The target was a bacterial PaaI family thioesterase.

Target sequence: MINRPEIMEGIRRHIQHIGGQENLKILEIEPGHARLSIEVPKEALNLYGNAHGGFLFSLCDIAAGMSTYACEVTNVTQCAGINFVRGINSGTIYVESNIVYKGRHTAVCRVDITGEEEELLVTGNFTMFLGKEI

Starting minibinder sequence: SLEINMAEIFEVARDAAAENLSLEEALERLLERARRRLGIDDPNYGPSPAQQRYVLHMLRGNTAAAKAEQENQ

All structures were predicted, and the effect of each substitution was inferred from computation rather than measured.

## Mutant 1: I4P/A65S

I4P/A65S scored far below the starting design, which remained the parent. Binder I4, in the N-terminal loop, had formed a backbone hydrogen bond with target strand residue I26, whereas A65 in helix 3 had no stable contact. The mutant could not be placed reliably on the target. Proline lacks an amide hydrogen and restricts the backbone, so it may have disrupted the pairing, although A65S was not tested separately.

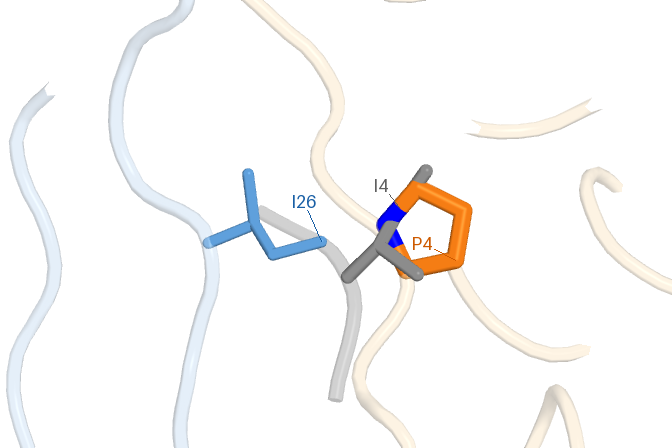
I4P laid onto the parent's pose near target I26, with the old side chain in gray, the new one in orange and the target in blue. Only one of the repeated predictions is pictured each time, with dashes for its possible hydrogen bonds; the discussion ignores those that don't recur across predictions.

## Mutant 2: F10I/A50K

F10I/A50K was predicted to be severely damaging and was discarded. In the parent, F10 in binder helix 1 lay against target E22, and A50 in helix 3 against target I29, E30 and A70. No convincing binding mode emerged for the mutant. Lysine may have been too long for a site occupied by a methyl group, but loss of the aromatic ring could also have contributed.

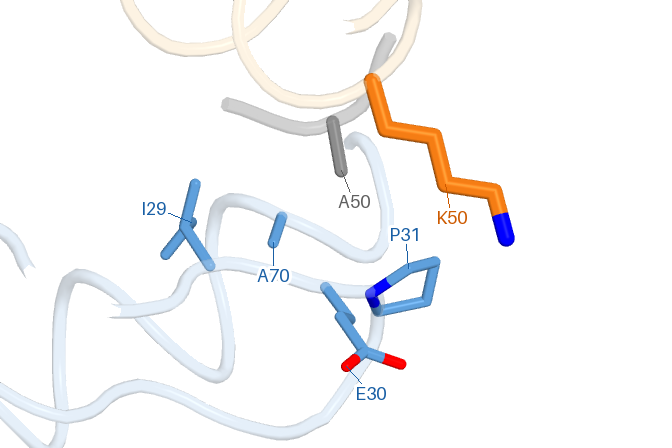
A50K with target I29, E30, P31 and A70.

## Mutant 3: N5E/Q51M

N5E/Q51M outperformed the parent by a wide margin in silico and replaced it. In the binder's N-terminal loop, N5 had only grazed target L24 and K25, whereas E5 rested against K25, a favorable neighbor for an acidic group. In helix 3, M51 kept the contacts of Q51 with target I26 and I29 and added E28. A nonpolar thioether plausibly suited the two isoleucines better than an amide, but the gain could not be divided between the substitutions.

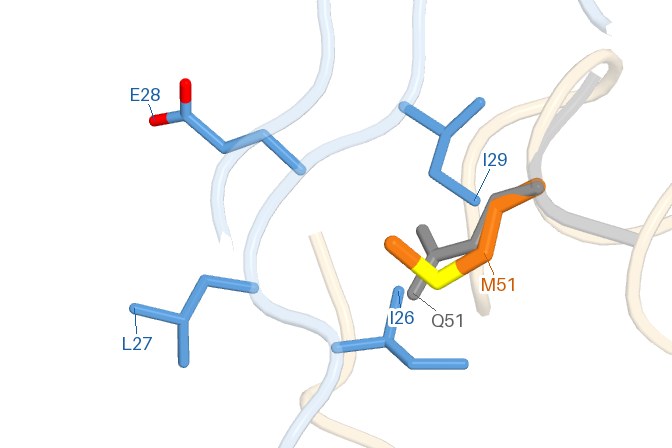
Q51M with target I26, L27, E28 and I29.

## Mutant 4: E69S

E69S was predicted to be tolerated, with no clear gain, and the parent was kept. E69, late in binder helix 3, had formed a salt bridge with target R12, while the shorter, neutral serine only brushed target E9. The ion pair therefore appeared to contribute little, as is common for those exposed to solvent.

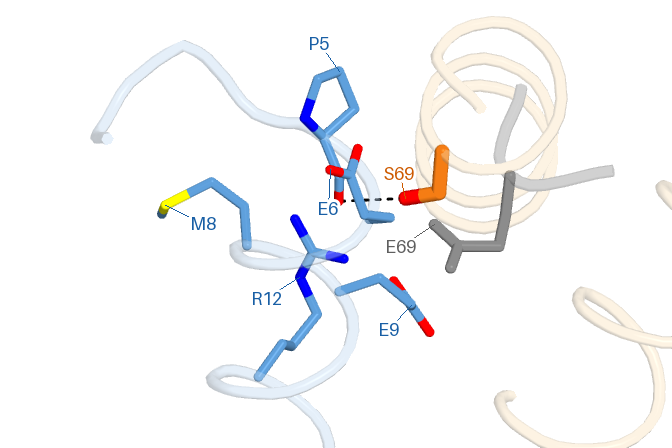
E69S with target P5, E6, M8, E9 and R12.

## Mutant 5: S1F/R53E

With S1F/R53E the modelled interaction became much weaker, and the pair was rejected. The binder's first residue stayed peripheral, exchanging a glancing contact with target L27 for one with E30. In helix 3, R53 had lain against target E72 and formed a salt bridge with it; E53 lost both interactions and scarcely reached target Y69. Placing an acid near E72 was the likelier cause, though it was not isolated.

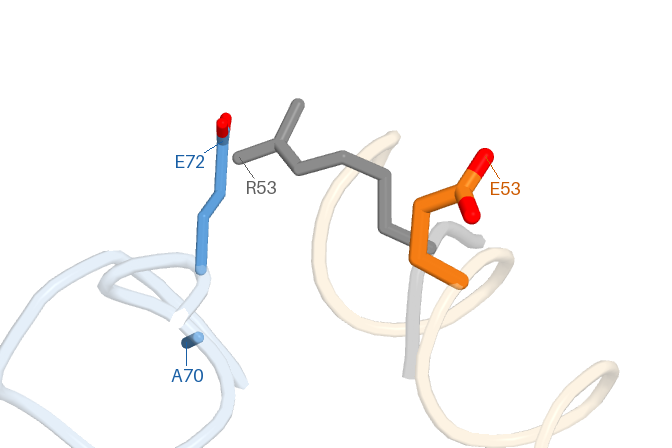
R53E with target A70 and E72.

## Mutant 6: M51L

M51L was inferior to the parent by the score, so methionine was retained. Leucine at this helix 3 position still met target I26 and I29 but no longer E28, and binder F10 picked up a contact with target Q16. Since both side chains are hydrophobic, the difference suggested a preference for the reach and flexibility of unbranched methionine.

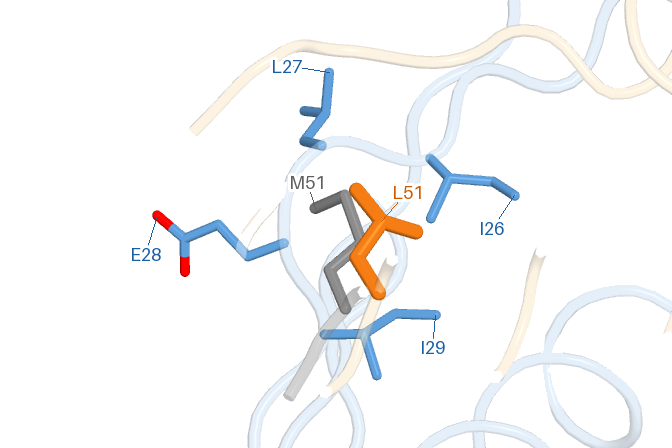
M51L with target I26, L27, E28 and I29.

## Mutant 7: F10L/A50V

F10L/A50V scored far below the parent and was dropped. Binder F10 had contacted target E22, and A50 had sat against target I29 and E30, but the mutant's placement was too uncertain to assign contacts. As in mutant 2, the ring at position 10 was removed while position 50 was enlarged. Lost aromatic surface, crowding at the start of helix 3, or both could explain the result.

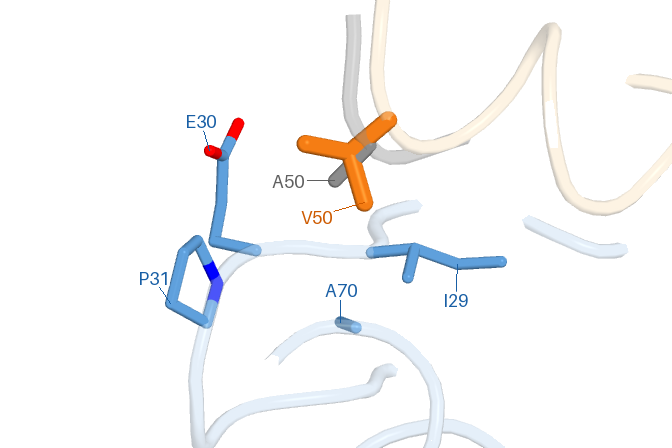
A50V with target I29, E30, P31 and A70.

## Mutant 8: I4M

I4M underperformed the parent in silico and was not adopted. The binder loop kept its backbone hydrogen bond with target I26, and methionine added side-chain packing on the same residue, so the contacts did not account for the decline. One possibility was that β-branched isoleucine better supported the extended conformation needed beside a strand.

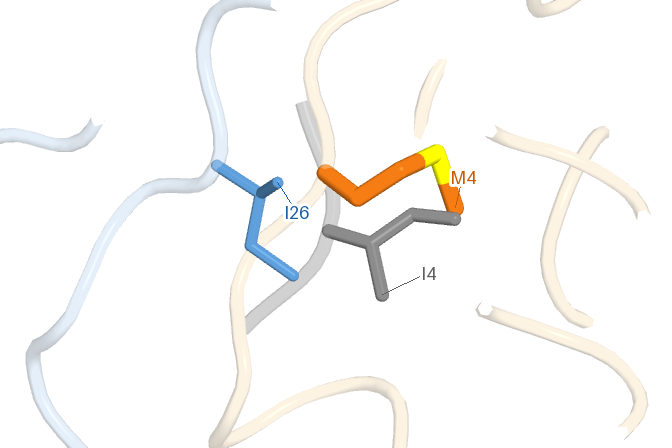
I4M with target I26.

## Mutant 9: S48V/M51Y

S48V/M51Y was predicted to be highly damaging, and the parent stood. S48, in the loop preceding binder helix 3, had been hydrogen-bonded to the backbone of target I29, and M51 had covered target I26, E28 and I29. The mutant had no dependable pose. Valine cannot replace the serine hydroxyl, and a rigid tyrosine ring may not fit where methionine did; either could have been responsible.

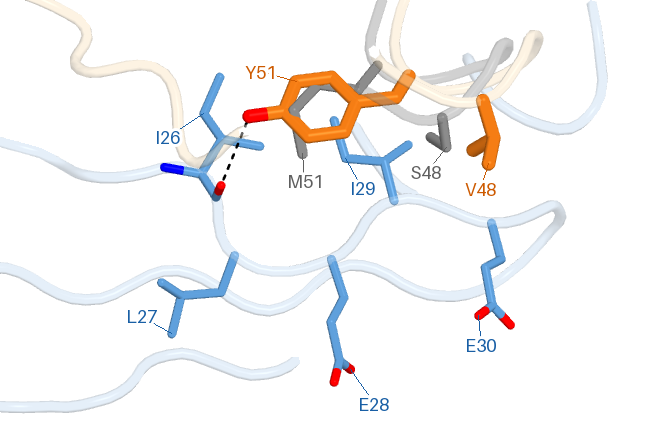
S48V/M51Y with target I26, L27, E28, I29 and E30.

## Mutant 10: A65L/E69Q

A65L/E69Q scored level with the parent and was not carried forward. Both positions lay in binder helix 3. Leucine at 65 made no lasting target contact, just as alanine had made none, and Q69 gave up the salt bridge to target R12 without replacing it. This agreed with mutant 4 in suggesting that the charge at position 69 was dispensable.

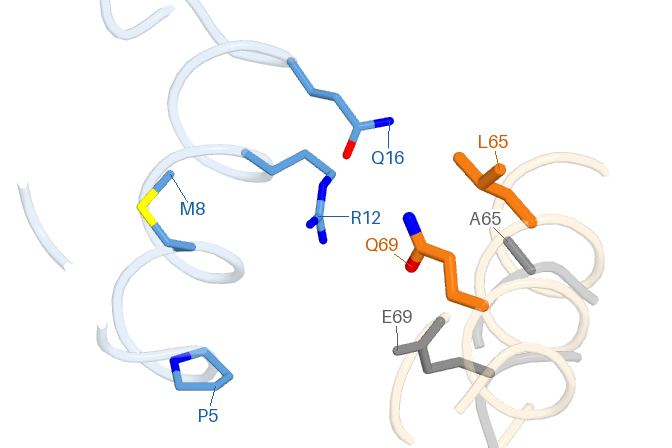
A65L/E69Q with target P5, M8, R12 and Q16.

## Mutant 11: Y54V

Y54V was predicted to be advantageous and became the new parent. In binder helix 3, Y54 had contacted target I26, I29, M66 and Y69; valine lost I26, kept the others and gained A70. Nearby, binder A50 reached target P31, R53 formed a hydrogen bond to the backbone of target A70, and M58 met target M66, while M51 lost its contact with E28. The smaller nonpolar side chain may have let the helix settle more closely on this hydrophobic patch.

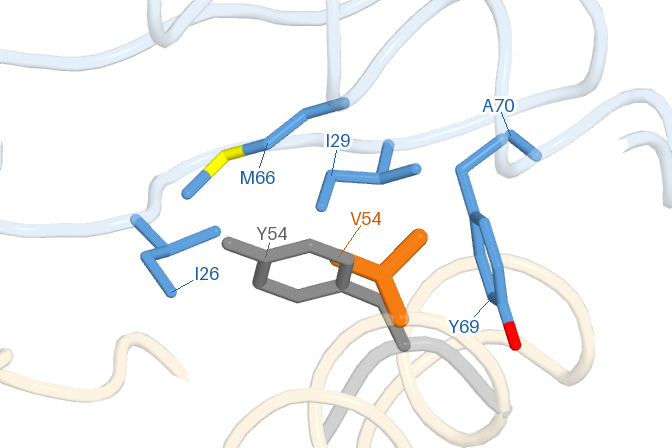
Y54V with target I26, I29, M66, Y69 and A70.

## Mutant 12: E3V

E3V left the modelled interaction essentially unchanged, and glutamate was kept. In the parent, this residue of the binder's N-terminal loop rested on target L27, and valine touched both K25 and L27. Aliphatic contact with the strand thus seemed to serve about as well as an acidic side chain.

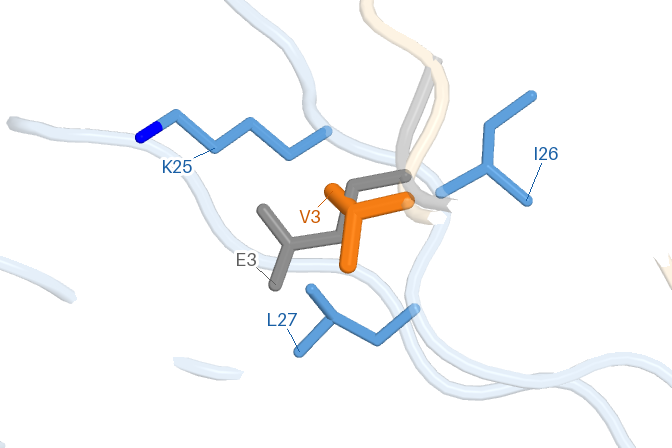
E3V with target K25, I26 and L27.

## Mutant 13: L2I

L2I was neutral by the score and was not retained. Near the binder's N terminus, leucine had made marginal contact with target I26, and its isomer made equally marginal contact with I26 and L27. Binder M51 regained target E28 without evident benefit, suggesting that this contact alone counted for little.

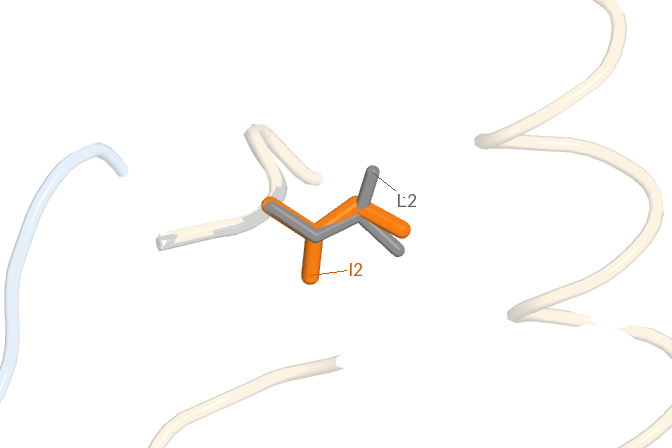
L2I, with no target residue close enough to be drawn.

## Mutant 14: R14V

R14V scored above the parent and succeeded it. R14 in binder helix 1 had no persistent target contact, whereas valine packed against R4, I7 and M8 in the target's N-terminal helix. The pose shifted, bringing binder F10 onto target I15, D15 into a salt bridge with target R4, and Q73 onto target I7. A compact nonpolar residue probably suited I7 and M8 better, and removing a positive charge may have eased the approach to R4.

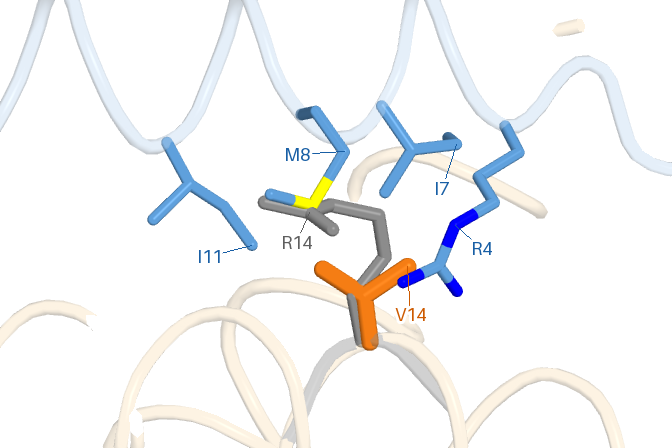
R14V, with the old binder laid onto the new pose, beside target R4, I7, M8 and I11.

## Mutant 15: E3F/I4D

E3F/I4D was far inferior by the score and was rejected. In the parent's N-terminal loop, E3 contacted target K25 and L27 and formed a salt bridge with K25, while I4 hydrogen-bonded to the backbone of target I26. No trustworthy complex was obtained for the mutant. The earlier tolerance of E3V and the low strand propensity of aspartate pointed toward I4D, although the bulk of phenylalanine could not be excluded.

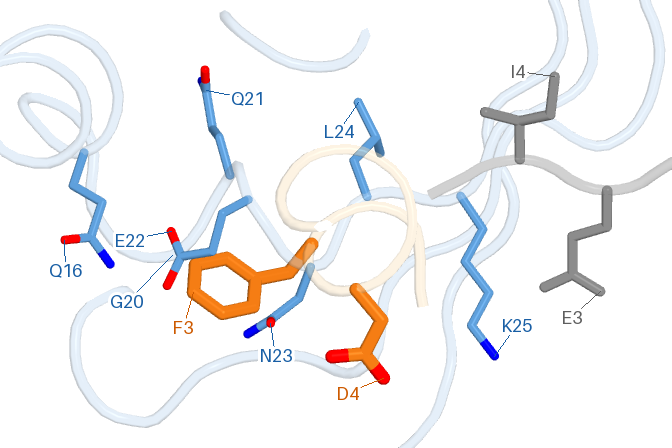
E3F/I4D laid onto the parent's pose, with target Q16 and G20 through K25.

## Mutant 16: V55Y/H57Y

V55Y/H57Y greatly underperformed in silico, leaving the parent in place. In binder helix 3, V55 had barely reached target I26, while H57 both packed against and hydrogen-bonded to target Y69. The mutant's position on the target was unresolved. Two larger rings may have crowded the helix or disturbed the histidine's hydrogen bond, but their effects were not separated.

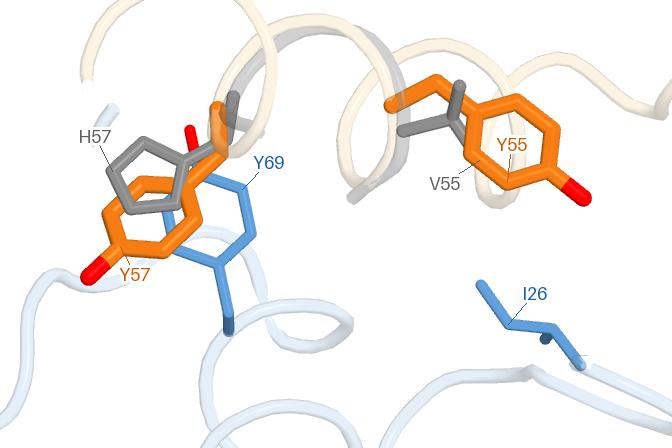
V55Y/H57Y with target I26 and Y69.

## Mutant 17: M6Y

M6Y was predicted to be tolerated but no better, so it was not adopted. At the start of binder helix 1, tyrosine preserved the packing on target E22 and L24 and the backbone hydrogen bond to L24, and additionally reached I26 and M66. However, binder A7 lost its packing on target E22, F10 on I15, and V54 on Y69. These gains and losses may have cancelled.

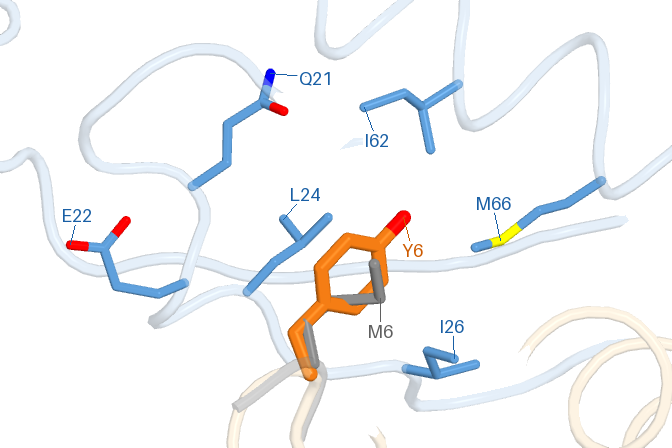
M6Y with target Q21, E22, L24, I26, I62 and M66.

## Mutant 18: F10Y

F10Y scored about the same as the parent, which was retained. Tyrosine in binder helix 1 contacted target I11, I15 and E22 just as phenylalanine had, and binder M6 gained a contact with target I26. The ring appeared to supply the useful packing, with the hydroxyl accommodated but adding little.

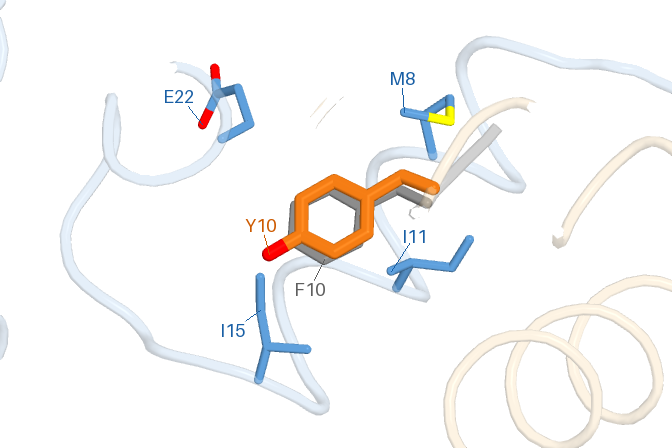
F10Y with target M8, I11, I15 and E22.

## Final design and target preferences

The best design was mutant 14, which carried N5E/R14V/Q51M/Y54V. It scored far above the starting design, and its interface was predicted with confidence.

Final sequence: SLEIEMAEIFEVAVDAAAENLSLEEALERLLERARRRLGIDDPNYGPSPAMQRVVLHMLRGNTAAAKAEQENQ

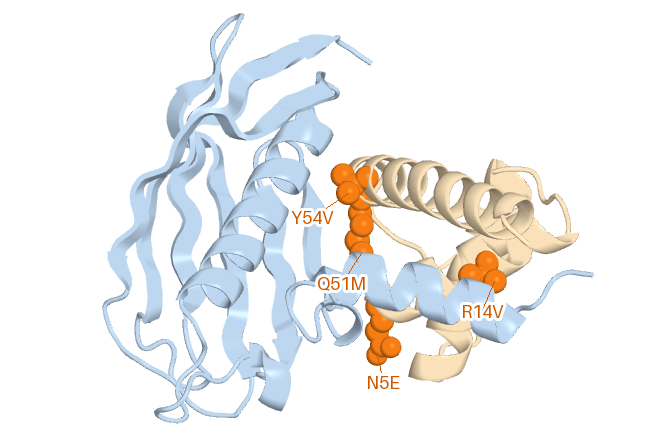
The final complex, with the target in pale blue, the binder in pale orange and side chains that differ from the start as orange spheres.

The predictions favored a binder whose N-terminal segment ran along target residues 22 to 27, with backbone hydrogen bonds from I4 to I26, M6 to L24 and A7 to E22, and with E5 against K25. Isoleucine was preferred to methionine at position 4, and mutants containing proline or aspartate there fared very poorly. In helix 1, the predictions favored a compact nonpolar residue over arginine at position 14, facing target R4, I7 and M8. They accepted either aromatic residue tested at position 10, against target I11, I15 and E22.

In helix 3, the predictions favored nonpolar side chains of the appropriate shape on the patch formed by target I26, I29, M66, Y69 and A70: methionine rather than leucine at 51, and valine rather than tyrosine at 54. Around these, binder S48 hydrogen-bonded to the backbone of target I29, R53 paired with E72, and H57 hydrogen-bonded to Y69. Removing the S48 hydroxyl, reversing the R53 charge, losing the ring at 10, enlarging A50 and placing tyrosine at 51, 55 or 57 all accompanied large predicted losses, though only in double mutants, so each was suspect rather than individually established. The tested changes to L2I, E3V and M6Y, and those at 65 and 69 in mutants 4 and 10, made little predicted difference. Overall, the predictions favored close hydrophobic fit with intact backbone pairing over added bulk.